Designing a minibinder for a TusA family sulfurtransferase

The binder covers a mostly helical surface of a Cyanophyceae sulfurtransferase TusA family protein, where a hydrophobic strip runs between charged and polar side chains. The binder has 76 residues and meets this surface with its second and third helices.

Target sequence: MSASDVTSDSSNVQMDLRGTPCPINFVRTKLRLEQMQPGSLLEVWLDPGEPIEQVPDSLTMEGYRIEAIEDRSGFFAVKVRC

Starting binder: SKKERLKSLVSKKTLKSLLRVAYRYHNGSEEALREQAKYVFSVVMEEYFGDPEPDEELEEYLEDILEEFIEEVENQ

The predicted pose of the binder on its target:
Amino acid sequence: MSASDVTSDSSNVQMDLRGTPCPINFVRTKLRLEQMQPGSLLEVWLDPGEPIEQVPDSLTMEGYRIEAIEDRSGFFAVKVRC
Amino acid sequence: SKKERLKSLVSKKTLKSLLRVAYRYHNGSEEALREQAKYVFSVVMEEYFGDPEPDEELEEYLEDILEEFIEEVENQ
Repeated sequence: MSASDVTSDSSNVQMDLRGTPCPINFVRTKLRLEQMQPGSLLEVWLDPGEPIEQVPDSLTMEGYRIEAIEDRSGFFAVKVRC
Repeated sequence: SKKERLKSLVSKKTLKSLLRVAYRYHNGSEEALREQAKYVFSVVMEEYFGDPEPDEELEEYLEDILEEFIEEVENQ
């Protein structure tokens, strides 16, 4: 496994959107992405159900790249490339 | 002014893209979109100013954007 340094620290931009309903969770995600440098990575925490079913699809439709979706036992961590 | 600051920070195109996702989430319901738009705009205000309350001029600008978006989707 040759990951170039997996994120050199835990200071990746993270957003906790658990408890935030659709479509507001998407709105918050997109606004944060708009403020980030191109090529940056955003990690978003989403609840099971509608959030994880809708937000990644909406991000993809808006032209963002979903690099990972990780099951964190009770929520999902979605990694979005700006 | 808050209006001019917002215009320099986020484009009309971006604001309409937020409305488009809300519109899609509510199955193209104009009534639902109108109800949700206040939340969408308050989140925008909170993100850029830390305060969800627009002044009167900015509120009018945001309402104009909402009406432009609705006109656009009604005419597709």

All structures and binding effects described here are computed predictions rather than measurements. Each step makes substitutions in the best design so far and is compared with it.

1. What is the verdict on Y48A: a help, a hindrance, or neither? Binder Tyr48, in helix 3, rests against target Leu31 and Gln35. Prediction: a hindrance. Alanine only grazes Gln35, and binder Glu47 loses its hydrogen bond to that residue. The ring may support this edge of the interface in the starting design.

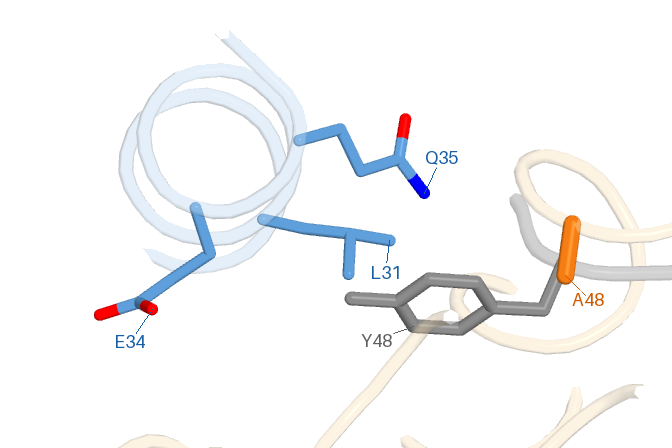
Y48A near target Leu31, Glu34 and Gln35, with the old side chain gray, the new one orange and target residues blue. Only one of the repeated predictions is pictured each time, with dashes for its possible hydrogen bonds; some don't hold up in repeat predictions, and the text doesn't count them.

2. Would R24Q make a stronger or a weaker candidate? Binder Arg24, in helix 2, touches target Met61 and forms a salt bridge with Glu62. Prediction: weaker, it seems. Glutamine keeps neither contact, probably because it is shorter and uncharged.

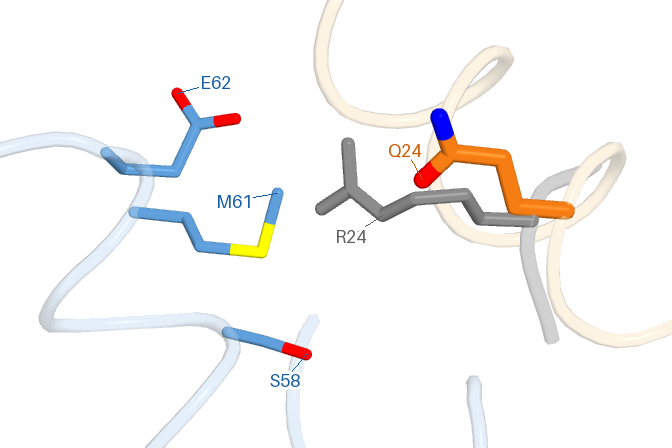
R24Q near target Ser58, Met61 and Glu62.

3. What's the verdict on L19F? Binder Leu19, in helix 2, has no lasting contact with the target. Prediction: favourable, with improved binding. Phenylalanine has none either, so the contacts do not explain the gain. L19F is carried forward.

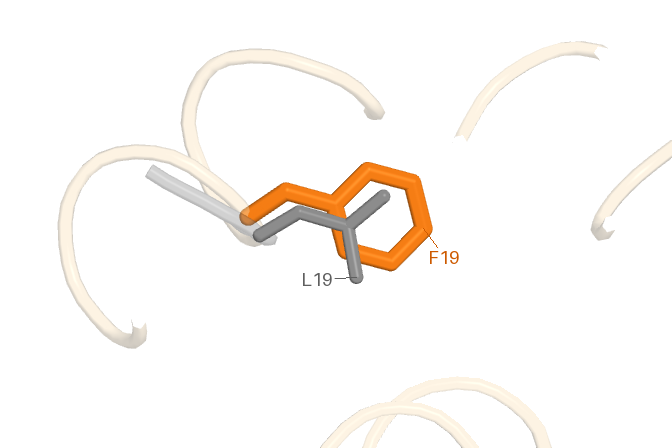
L19F, with no target residue close enough to draw.

4. Does Y25H hurt or help binding? Binder Tyr25, in helix 2, lies against target Cys22, Pro23, Glu50 and Gln54, and hydrogen-bonds to Glu50. Prediction: it hurts. Histidine keeps Cys22 and Pro23 and hydrogen-bonds to Gln54, but loses Glu50, which may need the longer reach of tyrosine's hydroxyl.

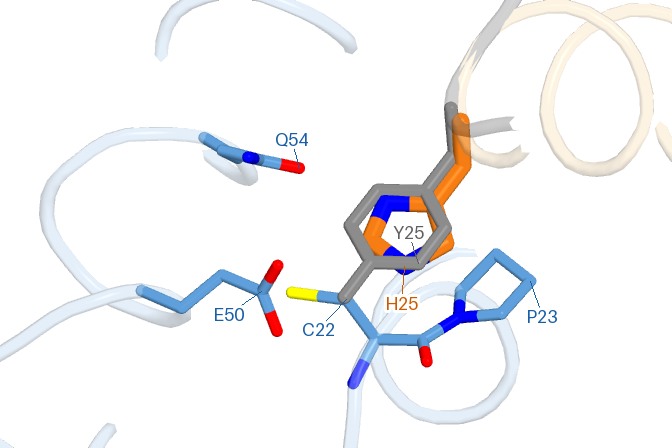
Y25H near target Cys22, Pro23, Glu50 and Gln54.

5. Would V21L make this binder worse or better? Binder Val21, in helix 2, touches target Phe26 and Glu62. Prediction: neither better nor worse. Leucine also reaches target Lys30, and binder Tyr25 picks up target Phe26. The site seems to accept extra bulk without rewarding it, and valine stays.

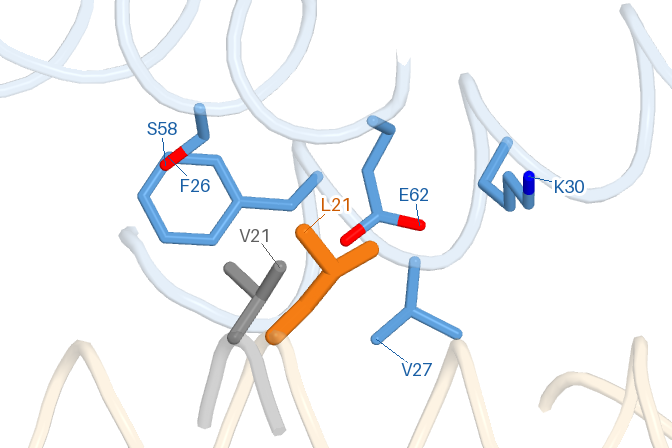
V21L near target Phe26, Val27, Lys30, Ser58 and Glu62.

6. Will A22K/R24H/Y25K/V43W let the binder engage more strongly? In binder helix 2, Ala22 touches target Pro23, Arg24 meets target Met61 and Glu62, and Tyr25 covers the patch around target Cys22 and Glu50. Binder Val43, in helix 3, touches target Val27 and Arg28. Prediction: no, far less strongly. The binder shifts, and all three helix 2 positions lose those contacts, although tryptophan spreads to target Ile24 and Leu31. The helix 2 losses are a plausible cause, but no substitution can be singled out.

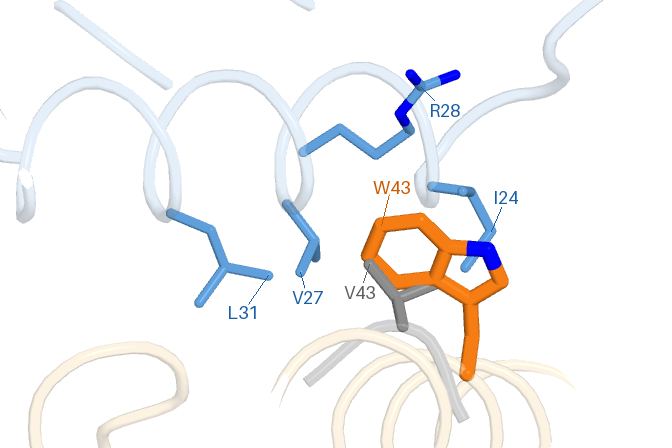
V43W near target Ile24, Val27, Arg28 and Leu31.

7. Is Y48F a help, a hindrance, or neither? Binder Tyr48 lies against target Leu31 and Gln35. Prediction: neither, really. Phenylalanine keeps both contacts, suggesting that the hydroxyl adds little. Tyrosine stays.

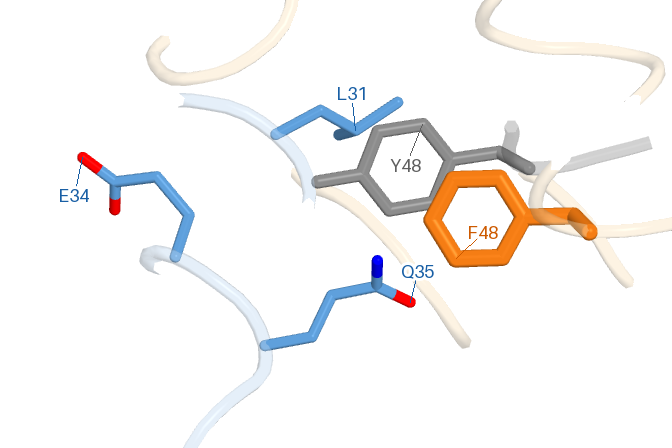
Y48F near target Leu31, Glu34 and Gln35.

8. Would the N27G variant be a stronger or a weaker candidate? Binder Asn27 sits in the loop between helices 2 and 3, without a stable target contact. Prediction: stronger, it seems. Glycine makes no contact itself, but binder Ser17 now touches target Lys30 and hydrogen-bonds to Glu62. Glycine's backbone freedom may ease the turn and let helix 2 settle. N27G is carried forward.

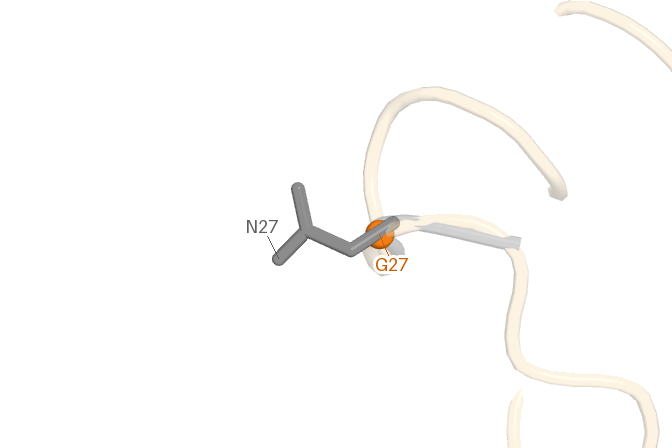
N27G, with no target residue close enough to draw.

9. What's the verdict on E47D? Binder Glu47, in helix 3, touches target Leu31, forms a salt bridge with Arg32 and hydrogen-bonds to Gln35. Prediction: unfavourable, with much weaker binding. Aspartate keeps Leu31 and the hydrogen bond but loses Arg32. Since the charge is unchanged, its shorter reach is the likely cause.

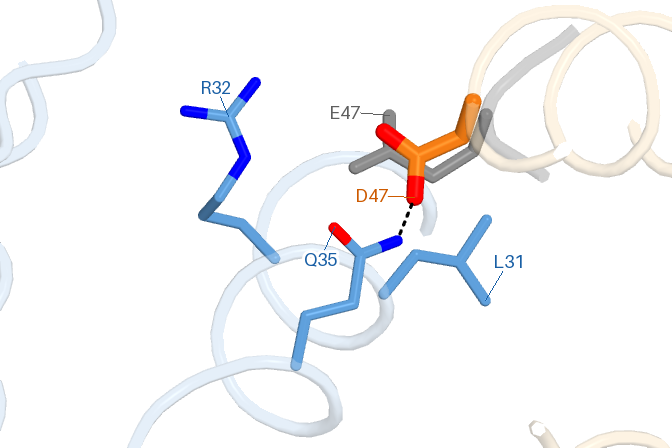
E47D near target Leu31, Arg32 and Gln35.

10. Does Y39E hurt or help? Binder Tyr39, in helix 3, only brushes target Ile24 at this stage. Prediction: neither. Glutamate settles against Ile24 and binder Gln36 meets target Pro23, while binder Ser17 loses its contacts. These changes may cancel out, and tyrosine stays.

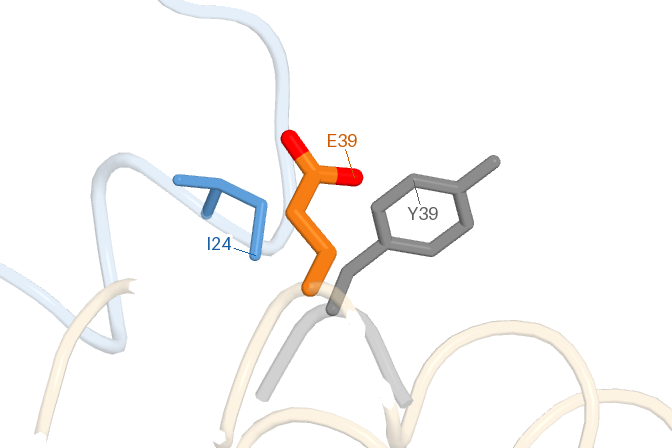
Y39E near target Ile24.

11. Would Y48A make the binder worse or better with L19F/N27G in place? Binder Tyr48 still touches target Leu31 and Gln35. Prediction: neither better nor worse. Alanine loses both contacts, but binder Val10 now reaches Leu31 and may compensate. Set beside step 1, this suggests that the ring's value depends on the rest of the binder. Tyrosine stays.

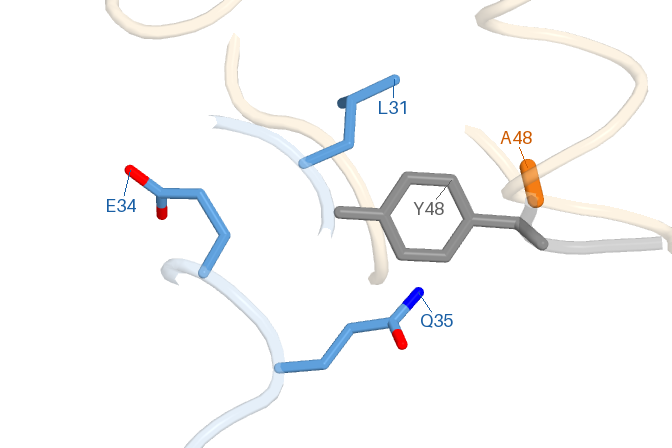
Y48A near target Leu31, Glu34 and Gln35.

12. Will T14H/R24T/V43D/Y48H let the binder engage more strongly? Binder Thr14, in helix 2, touches target Lys30 and hydrogen-bonds to Glu34. Binder Arg24 meets target Met61, Val43 meets target Val27 and Arg28, and Tyr48 meets target Leu31 and Gln35. Prediction: no, far less strongly. The variant cannot be placed reliably on the target, so its contacts are unknown. Burying aspartate against target Val27 could be costly, but that effect is not isolated.

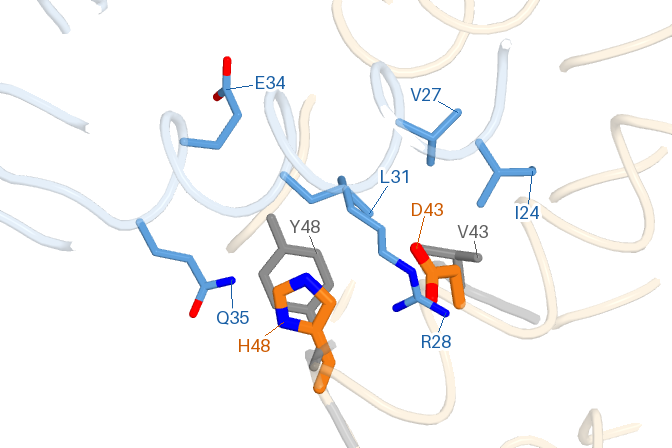
V43D/Y48H, overlaid on the earlier design's pose, near target Val27, Arg28, Leu31 and Gln35.

13. Is K7A/F19L/K38E/E63F a help, a hindrance, or neither? These binder residues lie in helices 1, 2, 3 and 4 respectively, and none holds on to the target. Prediction: neither, really. The replacements also stay off the target. Undoing L19F shows no net cost here, so its benefit may depend on context or be made up by the other substitutions. The set is not kept.

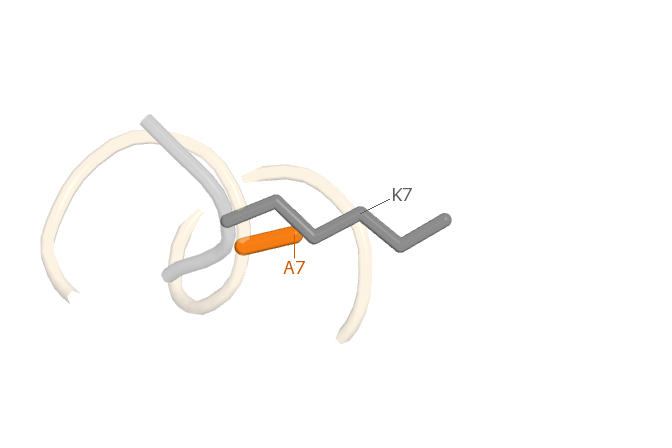
K7A, with no target residue close enough to draw.

14. Would S17A/L18E/R20H/Y39E make a stronger or a weaker candidate? In binder helix 2, Ser17 meets target Lys30 and Glu62, Leu18 nestles among target Val27, Lys30 and Leu31, and Arg20 pairs with target Glu62. Binder Tyr39 brushes target Ile24. Prediction: much weaker, it seems. The binder shifts, its Glu18 moves to target Pro23, Phe26 and Ser58, and its His20 makes no salt bridge. A charge at the hydrophobic position 18 is a likely culprit, though only Y39E has been tried alone.

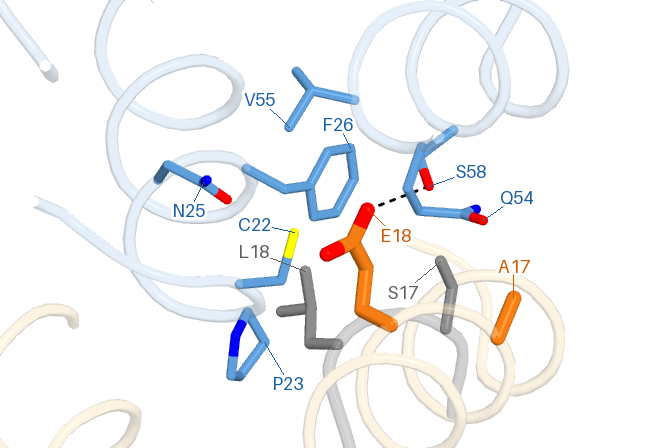
L18E/S17A, with the old binder overlaid on the new pose, near target Pro23, Phe26, Gln54 and Ser58.

15. What's the verdict on E4A/K7A/S42R/D51E? Binder Glu4 and Lys7 are in helix 1, Ser42 is in helix 3 and Asp51 is in a loop, all without lasting target contacts. Prediction: unfavourable, with much weaker binding. The new residues make none either, yet binder Ser17 and Arg20 lose their bonds to target Glu62. The effect appears indirect, and the contacts do not reveal its source.

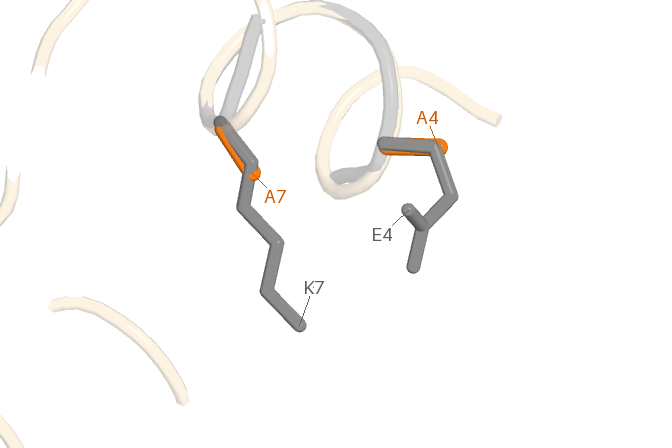
E4A/K7A, with the old binder overlaid on the new pose and no target residue close enough to draw.

16. Does L18R/Y25N/V40L/Y48A hurt or help? Binder Leu18 sits among target Val27, Lys30 and Leu31, and Tyr25 covers the patch around target Cys22 and Glu50. In binder helix 3, Val40 touches target Val27, and Tyr48 touches target Leu31 and Gln35. Prediction: it hurts badly. The binder docks differently, with its Arg18 only skimming the target, its Asn25 disengaged and its Leu40 on target Pro23. Losing Leu18 and Tyr25 together probably removes much of what positions helix 2.

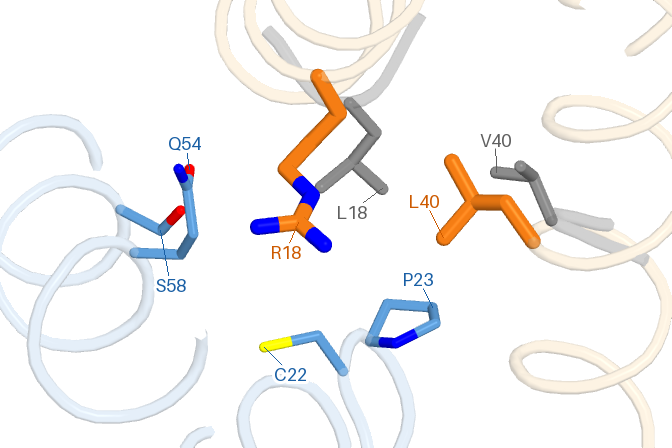
L18R/V40L, with the old binder overlaid on the new pose, near target Cys22, Pro23, Gln54 and Ser58.

17. Would S17A/Q36E/V40I/V44I make this binder worse or better? Binder Ser17 touches target Lys30 and hydrogen-bonds to Glu62. In binder helix 3, Gln36 grazes target Pro23 and Ile24, Val40 meets target Val27, and Val44 meets target Leu31. Prediction: better. Ala17 keeps target Lys30 but gives up the hydrogen bond, Glu36 sits more firmly on target Pro23 and Ile24, Ile40 keeps target Val27, and Ile44 only brushes target Leu31. Together these conservative changes may improve the fit, and all four are carried forward.

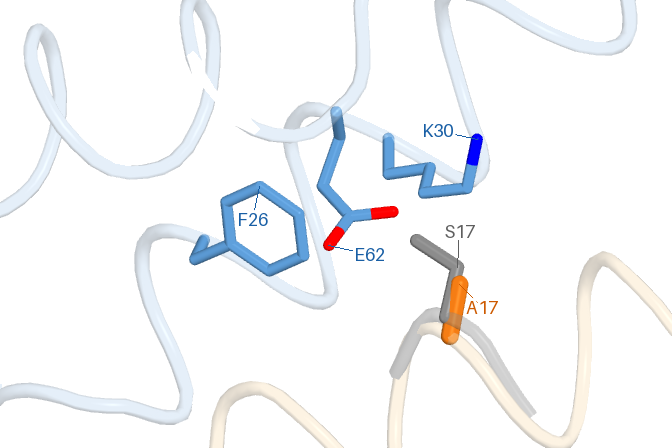
S17A near target Phe26, Lys30 and Glu62.

18. Will L58A let the binder engage more strongly? Binder Leu58, in helix 4, has no stable contact with the target. Prediction: no, about as strongly. Alanine has none either, which fits a position outside the interface. Leucine stays.

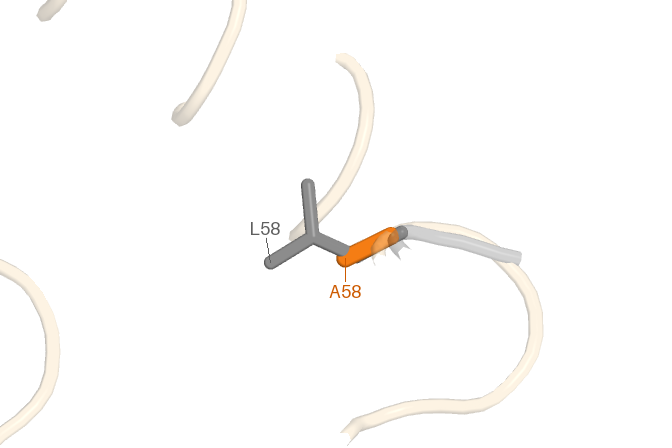
L58A, with no target residue close enough to draw.

19. Is E47R a help, a hindrance, or neither? Binder Glu47 touches target Leu31, pairs with Arg32 and hydrogen-bonds to Gln35. Prediction: neither, really. Arginine keeps Leu31 and Gln35 and lies against Arg32 despite their like charges, while binder Arg24 regains its salt bridge to target Glu62. Taken with E47D, this suggests that length matters more than charge here. Glutamate stays.

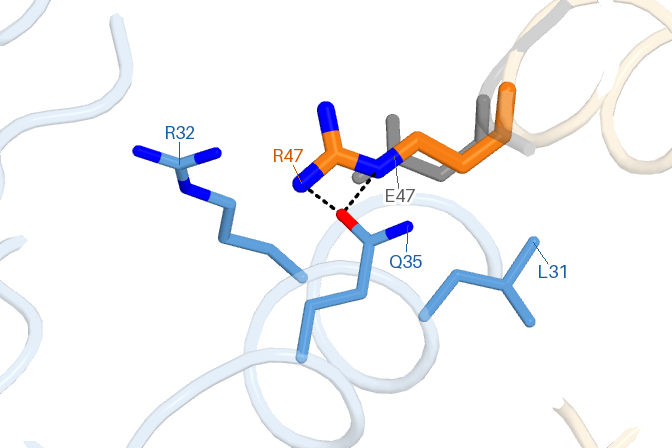
E47R near target Leu31, Arg32 and Gln35.

The best design overall comes from step 17. It carries S17A/L19F/N27G/Q36E/V40I/V44I and is predicted to bind far better than the starting binder, with a confidently modelled interface.

Final binder: SKKERLKSLVSKKTLKALFRVAYRYHGGSEEALREEAKYIFSVIMEEYFGDPEPDEELEEYLEDILEEFIEEVENQ

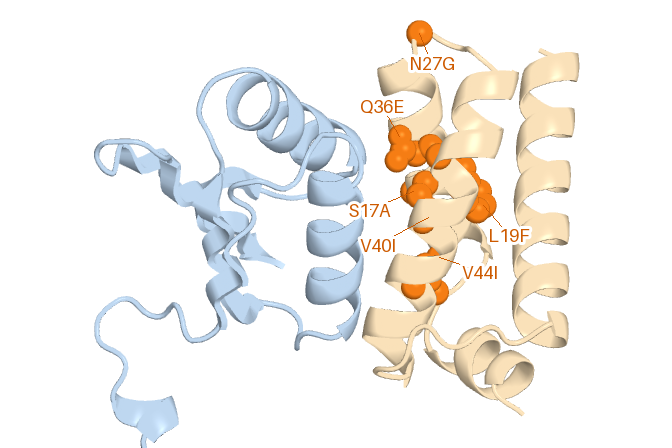
The final complex, with the target pale blue, the binder pale orange and side chains that differ from the start as orange spheres.

The predictions favour hydrophobic cover for target Phe26, Val27 and Leu31, supplied by binder Leu18, Val21, Ile40 and Val43. Around this core, they favour tyrosine at binder position 25 to reach target Glu50, arginine at 24 beside target Met61 and Glu62, and a long side chain at 47 beside target Arg32 and Gln35. Binder Thr14, Arg20 and Glu46 add polar links to target Glu34, Glu62 and Arg28 respectively, though none is tested alone. Glycine is favoured at binder loop position 27, and either tyrosine or phenylalanine serves at 48, where the need for a ring depends on context.

The predictions argue against shortening binder residues 24, 25 or 47 and, on the less direct evidence of combined substitutions, against charges at 18 or 43. They also favour checking changes outside the interface, which can move predicted binding in either direction.